Reading an antibody interface on a MerR-type domain

A tryptophan on one of the target's helices marks this site, alongside a glutamate-rich helix and a loop that carries two isoleucines. The target is an HTH merR-type domain-containing protein from Chloroflexota, possibly just one domain of it, and the binder is an antibody Fv. Every structure and binding outcome here comes from computation, and none has been measured.

Target sequence: MPIRINGSIYYRTAEAARIAGVSRSTLLRWVEKGIIEDTPRRDRRGWRLFTEEAVKEIKREASTVEESEQCGRVSGRQ

Starting design: VH: EVQLQQSGAELVKPGASVKLSCTASGFTLTFFLVHWVKQRPEQGLEWIGRIGLLTGNTKYDPKFQGKATITADTSSNSAYLQLSSLTSEDTAVYYCSRVSLNGALYYWGQGTLVTVSA VL: DIQMTQSPSSLSASLGGKVTITCKASQDISKYLAWYQHKPGKGPRLLIHYASKLQPGIPSRFSGSGSGRDYSFSISNLEPEDIATYYCLQTYSLPTFGGGTKLEIK

Structure prediction before any mutation:
Amino acid sequence: MPIRINGSIYYRTAEAARIAGVSRSTLLRWVEKGIIEDTPRRDRRGWRLFTEEAVKEIKREASTVEESEQCGRVSGRQ
Amino acid sequence: EVQLQQSGAELVKPGASVKLSCTASGFTLTFFLVHWVKQRPEQGLEWIGRIGLLTGNTKYDPKFQGKATITADTSSNSAYLQLSSLTSEDTAVYYCSRVSLNGALYYWGQGTLVTVSA
Amino acid sequence: DIQMTQSPSSLSASLGGKVTITCKASQDISKYLAWYQHKPGKGPRLLIHYASKLQPGIPSRFSGSGSGRDYSFSISNLEPEDIATYYCLQTYSLPTFGGGTKLEIK
Repeated sequence: MPIRINGSIYYRTAEAARIAGVSRSTLLRWVEKGIIEDTPRRDRRGWRLFTEEAVKEIKREASTVEESEQCGRVSGRQ
Repeated sequence: EVQLQQSGAELVKPGASVKLSCTASGFTLTFFLVHWVKQRPEQGLEWIGRIGLLTGNTKYDPKFQGKATITADTSSNSAYLQLSSLTSEDTAVYYCSRVSLNGALYYWGQGTLVTVSA
Repeated sequence: DIQMTQSPSSLSASLGGKVTITCKASQDISKYLAWYQHKPGKGPRLLIHYASKLQPGIPSRFSGSGSGRDYSFSISNLEPEDIATYYCLQTYSLPTFGGGTKLEIK
């Protein structure tokens, strides 16, 4: 479920990954490997909050990679 | 069409500083990491460092600590490389690059030649 | 941290031939290795990522293989446009390039 803070929409990792069309483990691996930037925002429990804009851009980039004929790492397998 | 556009060639004196720019059009640098790479004909390619545009967090190869300073500006969709205390060893072409989701440096600028001449 | 030893530093080969370039990492890099072609006046061109995955639009005469610390890159059916310098790059940790291989075709 999206989270609203001061009128802005945020997503936790599982929801962000689902919207971007990838697994949670893939999204976390991208953050860990420095492929995408770790979001600086956390909720009160310390969970990552991705902005709506970040999720849209990650989704756009993930869709471009899936359009390639190579199904290598796009699905999160390394 | 996506493009990383780098600033023009520089001719500078030893001991000076120079600041190079890298601006994206057609796609965002925000949320991804931008890398800088040095290329000398006899020395090959060397990774300098990287920056996350959103946080400003940087990482450098130890060889470039104190030589290179990487900065960014999300509002202009740009990253910058400043080189200080220039010597002849800094004469090179400098490239910026953004990663793709496969983890490789896929998007590249055209390069900026820096010539350090006495 | 991770050093990449690329061999050979230069090659000379005939049109239509095949060449093989190797990169050895100082530690296991779990296939986080890419191969680049670099020509003067242009930015590097990504050919292969994740050791063996060919980028879209790259001819199938380019190939890569390897795992752990040992990686290979090959070009078959060499063409004049393959004259370039080739580099491996590990991205398992802070990126480091191999020393490069300058390819000339006779």

Numbering runs sequentially along each chain. Binder residues are marked VH or VL, and unmarked residues belong to the target. Each step is compared with the baseline, the best design so far.

How would binding shift with VH phenylalanine 31 to arginine, VH glycine 103 to histidine and VL leucine 54 to valine? It is predicted to weaken, so the baseline stays. VH Arg31 forms a salt bridge with Glu53 but gives up the phenylalanine's packing on Glu57. VH His103 reaches Trp30, Lys33 and Ile35, while VL position 54 makes no lasting contact either way. The pose moves and VH Thr28 loses Glu57, but no single mutation can be blamed.

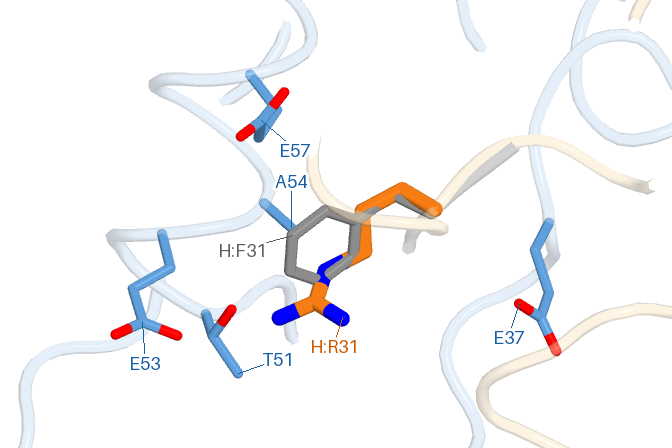
VH phenylalanine 31 to arginine near Glu37, Glu53, Ala54 and Glu57, with the old side chain gray, the new one orange and target residues blue, as in all close-ups. In every panel, a dashed line is a polar contact in that particular model; a bond that most other predictions lack is treated as absent in the text.

Is VH phenylalanine 32 to leucine good or bad news? Bad news: predicted binding suffers, and the mutation is dropped. Leucine keeps Ile36 and Glu61 but loses Glu57. As the binder shifts, VH Tyr107 also loses its hydrogen bond to Glu61. The larger ring probably fills the space between loop and helix better.

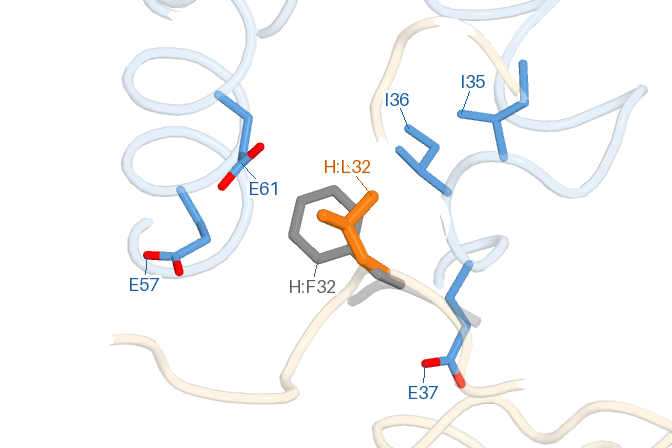
VH phenylalanine 32 to leucine, with Ile36, Glu57 and Glu61.

What is the verdict on VH phenylalanine 31 to proline? It is a predicted help and becomes the baseline. The phenylalanine lay against Glu53, Ala54 and Glu57. In an adjusted pose, proline packs on Ile36, Ala54 and Ile58 and keeps the backbone hydrogen bond with Glu37. Its compact ring seems to suit these nonpolar partners, and may also stiffen CDR-H1.

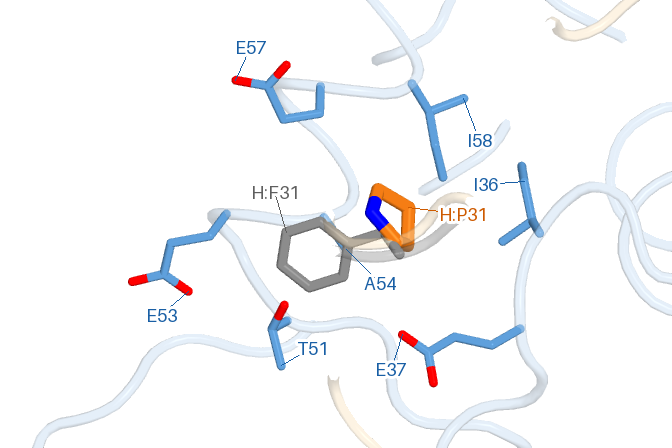
VH phenylalanine 31 to proline, with Ile36, Glu37, Ala54 and Ile58.

Does VH threonine 28 to lysine bind more tightly than the baseline? Yes, by prediction, and it is carried forward. Both side chains pack on Glu57, so the contacts do not explain the gain. A positive charge beside this acidic helix is a plausible reason.

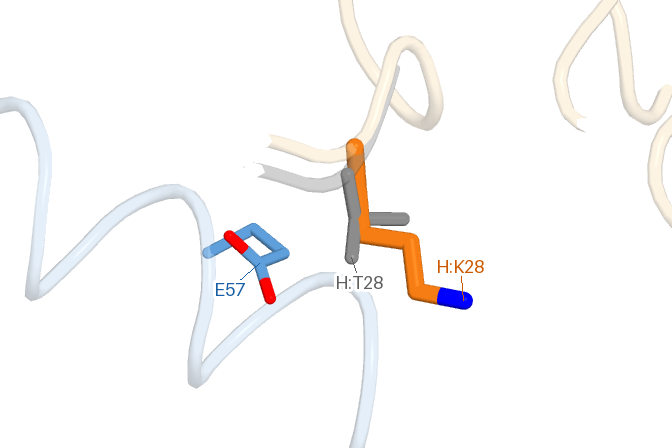
VH threonine 28 to lysine, with Glu57.

Should VH serine 100 to arginine go into the design? It is optional, since predicted binding hardly changes, and the baseline keeps serine. The serine only grazes Ile35 and Glu61, whereas arginine forms salt bridges with Glu66 and Glu67. Meanwhile, VH Leu33 gains Ile35 and VH Leu54 loses Pro40. Exposed salt bridges often repay little more than the cost of shedding water, which may apply here.

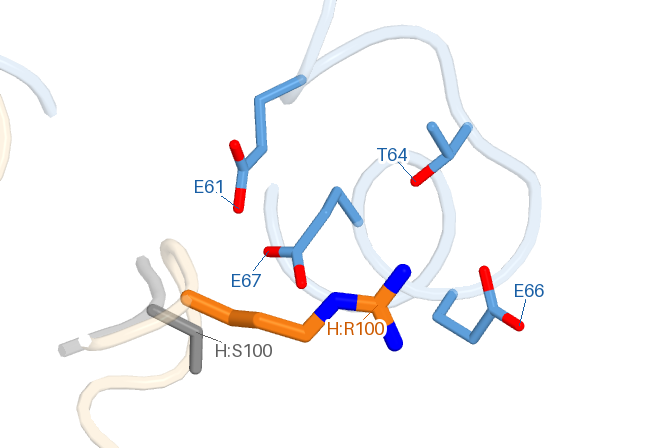
VH serine 100 to arginine, with Glu61, Glu66 and Glu67.

What would VH asparagine 102 to threonine do to binding? Probably very little, so it is left out. The pose moves, but neither side chain holds a steady contact with the target in this comparison.

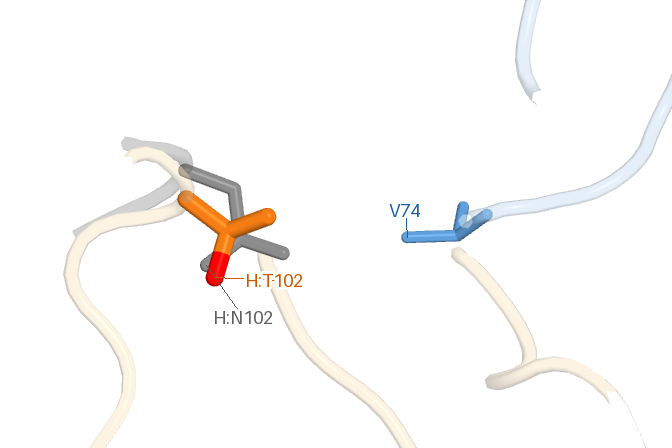
VH asparagine 102 to threonine, with Val74.

What kind of news are VH proline 31 to tyrosine, VH leucine 33 to glycine and VL tyrosine 92 to aspartate? Very bad: predicted binding falls sharply, and the set is discarded. VH Tyr31 hydrogen bonds to Glu53 but abandons Ile36 and Ile58. VH Gly33 loses the leucine's packing on Gly34, Ile36 and Glu37 and its backbone bond with Ile35. VL Asp92 trades a backbone bond to Lys33 for a salt bridge. VH Leu53 and VH Leu54 also lose their backbone bonds to Glu37. Together, the mutations appear to loosen the hold on the target's loop.

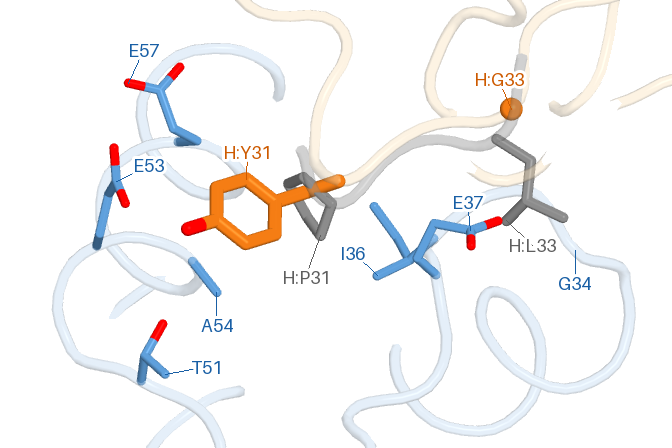
VH proline 31 to tyrosine and VH leucine 33 to glycine, with Gly34, Ile36, Glu37 and Glu53.

Is VH phenylalanine 32 to tryptophan a help, a hindrance or neither? A hindrance in the prediction, so phenylalanine stays. Both rings pack on Ile36, Glu57, Ile58 and Glu61, leaving no obvious cause in the contacts. Since leucine also fares worse, this space may be sized for phenylalanine.

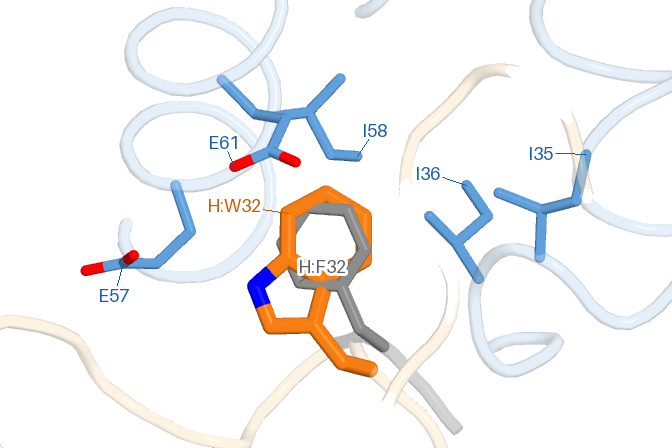
VH phenylalanine 32 to tryptophan, with Ile36, Glu57, Ile58 and Glu61.

Does a variant with VH phenylalanine 27 to tyrosine, VH proline 31 to arginine and VH leucine 54 to tyrosine bind more tightly? No, it is predicted to bind far less tightly and is set aside. VH Tyr27 loses a faint touch on Arg60. VH Arg31 pairs with Glu53 but leaves Ile36 and Ile58, and VH Tyr54 keeps its backbone bond to Glu37 without packing on Glu37 or Pro40. VH Lys28 and VH Phe32 both lose Glu57. Lost packing may outweigh the salt bridge, though the mutations cannot be separated.

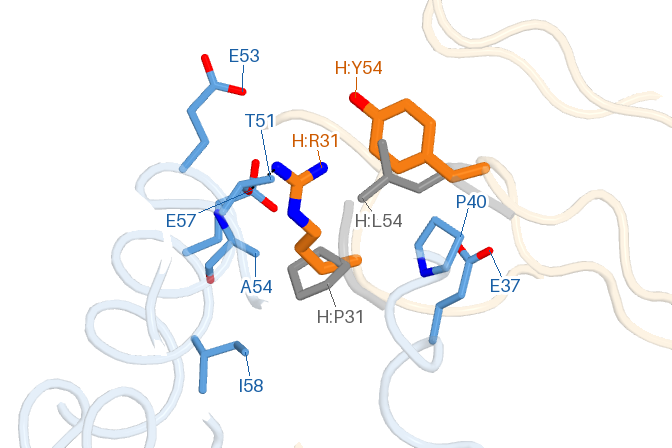
VH proline 31 to arginine and VH leucine 54 to tyrosine, with Glu37, Pro40, Glu53 and Ile58.

Does VL lysine 53 to asparagine belong in the design? It is optional: predicted binding is about the same, and the baseline stands. Lysine has no stable partner, and asparagine merely brushes Gln78 at the target's end.

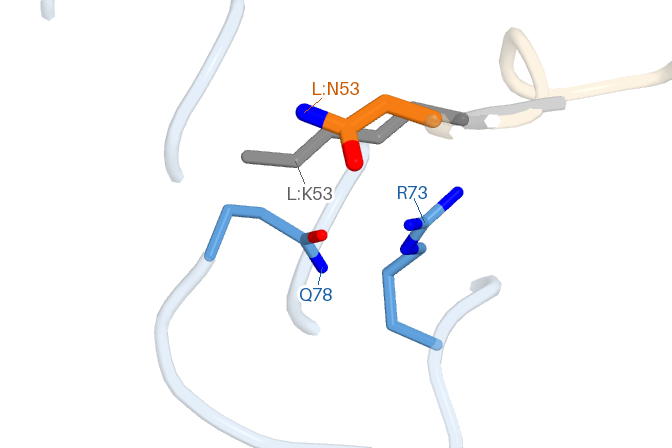
VL lysine 53 to asparagine, with Arg73 and Gln78.

How would binding respond to VH leucine 101 to phenylalanine? It would likely weaken, so leucine is retained. Leucine packs on Trp30, Glu61 and Ala62 and makes a backbone hydrogen bond to Trp30. Phenylalanine loses that bond and exchanges Ala62 for Val65 as the pose shifts. The ring may be too bulky to settle in the same place.

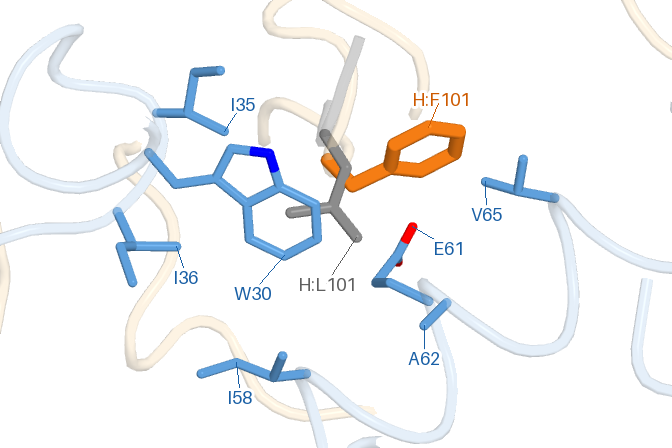
VH leucine 101 to phenylalanine, with Trp30, Glu61, Ala62 and Val65.

Are VH proline 31 to tyrosine, VH leucine 33 to methionine and VH leucine 101 to tyrosine good or bad news? Bad, with a large predicted loss, and none is kept. VH Tyr31 again leaves Ile36 and Ile58 for a hydrogen bond to Glu53. VH Met33 loses Ile36 and the backbone bond with Ile35. VH Tyr101 gains hydrogen bonds to Glu61 and Glu69 but loses Ala62 and the bond to Trp30. The pose shifts, and the new polar contacts seem unable to replace the close nonpolar fit.

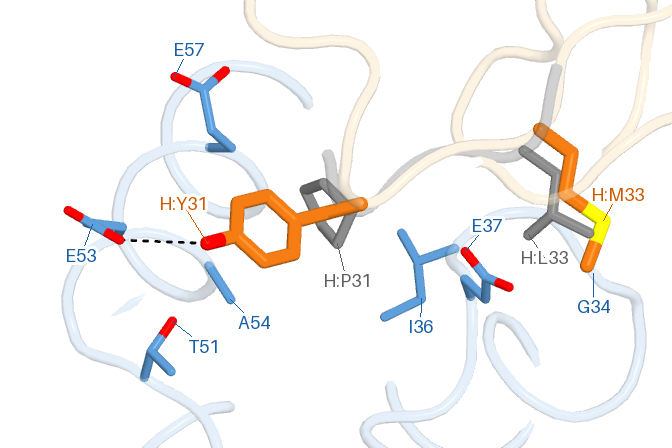
VH proline 31 to tyrosine and VH leucine 33 to methionine, with Gly34, Ile36, Glu37 and Glu53.

Does VH phenylalanine 27 to isoleucine help or hinder? Neither, according to the prediction, so the baseline is unchanged. Only a glancing contact with Arg60 disappears, suggesting that this position contributes little directly.

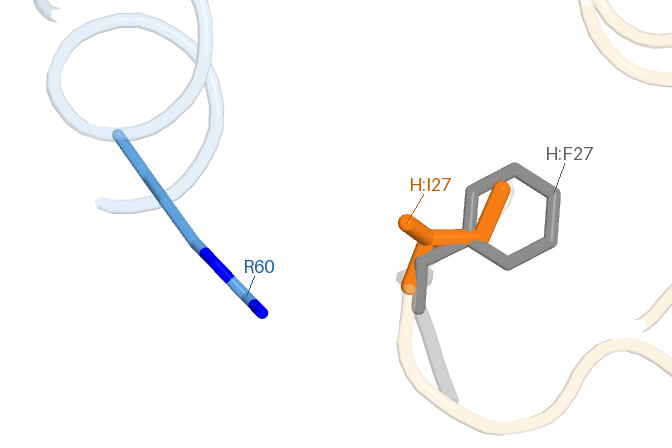
VH phenylalanine 27 to isoleucine, with Arg60.

Does VH leucine 54 to isoleucine bind more tightly than the baseline? No, about as tightly in the model, and it is not adopted. Despite a shifted pose, these similar side chains both pack on Glu37 and Pro40, and the backbone bond to Glu37 survives.

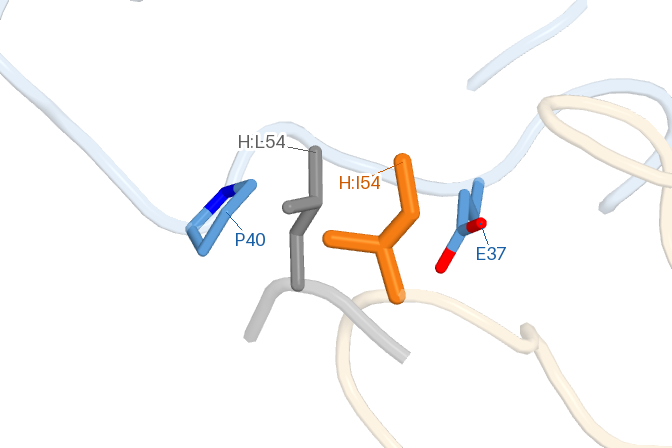
VH leucine 54 to isoleucine, with Glu37 and Pro40.

Should VH threonine 30 to arginine, VH serine 100 to tyrosine and VL tyrosine 92 to tryptophan go in together? No, they are predicted to undermine binding badly. VH Arg30 stays as marginal as the threonine, just skimming Glu53 and Glu57. VH Tyr100 adds packing on Glu61 and Val65, and VL Trp92 adds packing on Lys33 while keeping the backbone bond. These apparent gains leave the drop unexplained.

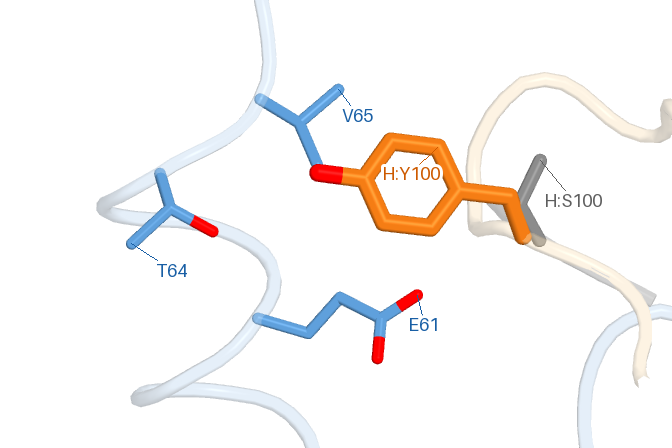
VH serine 100 to tyrosine, with Glu61, Thr64 and Val65.

How would binding shift with VH leucine 54 to asparagine, VL lysine 53 to asparagine and VL tyrosine 92 to tryptophan? It is predicted to strengthen, and all three are kept. VH Asn54 gives up packing on Glu37 and Pro40 but retains the backbone bond to Glu37. VL Asn53, neutral when tried alone, lightly touches Ser68 and Glu69. VL Trp92 again packs on Lys33, whose long side chain can lie along a broad ring. That tryptophan also appears in the previous step's much poorer variant, so the credit belongs to the combination.

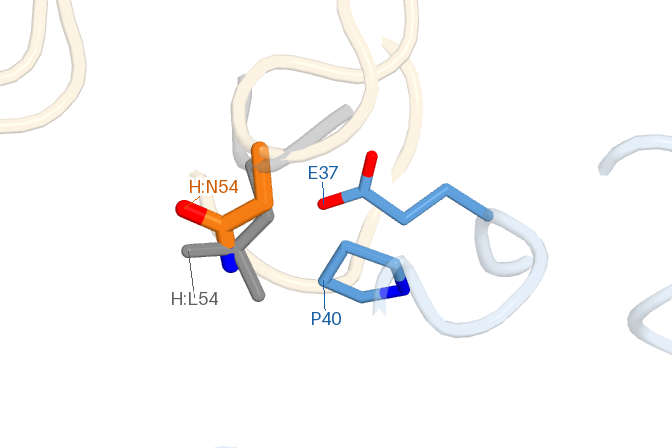
VH leucine 54 to asparagine, with Glu37 and Pro40.

This design is the overall best, predicted to bind far better than the start and with a confidently modelled interface. It carries VH Lys28, VH Pro31, VH Asn54, VL Asn53 and VL Trp92.

Final design: VH: EVQLQQSGAELVKPGASVKLSCTASGFKLTPFLVHWVKQRPEQGLEWIGRIGLNTGNTKYDPKFQGKATITADTSSNSAYLQLSSLTSEDTAVYYCSRVSLNGALYYWGQGTLVTVSA VL: DIQMTQSPSSLSASLGGKVTITCKASQDISKYLAWYQHKPGKGPRLLIHYASNLQPGIPSRFSGSGSGRDYSFSISNLEPEDIATYYCLQTWSLPTFGGGTKLEIK

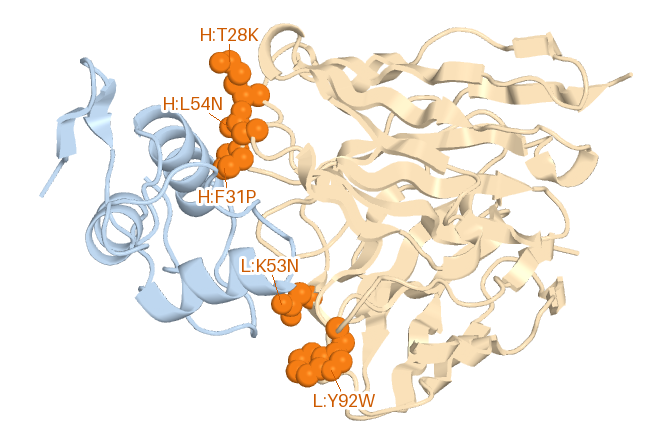
The whole final complex, with the target pale blue, the binder pale orange and side chains that differ from the start as orange spheres.

For this target, the predictions favor a close nonpolar fit around Ile36: proline at VH 31 reaching Ala54 and Ile58, phenylalanine at VH 32, and leucine at VH 33, although the last is only varied in combinations. They also prefer leucine at VH 101, against Trp30 and Ala62.

Polar contacts surround this core. Glu37 takes backbone hydrogen bonds from VH 31 and VH 53 to 55, with some freedom in the side chain at VH 54. The acidic helix suits lysine at VH 28, which pairs with Glu53 in the final model, while the unchanged VH Arg98 pairs with Glu61. VL Tyr32 and VL Trp92 give Lys33 aromatic partners.

The predictions argue against resizing VH Phe32, putting an aromatic ring at VH 101, or trading core packing for polar contacts. Every variant with arginine or tyrosine at VH 31 fares worse, though always alongside other mutations, and added salt bridges from VH 100 bring no predicted gain.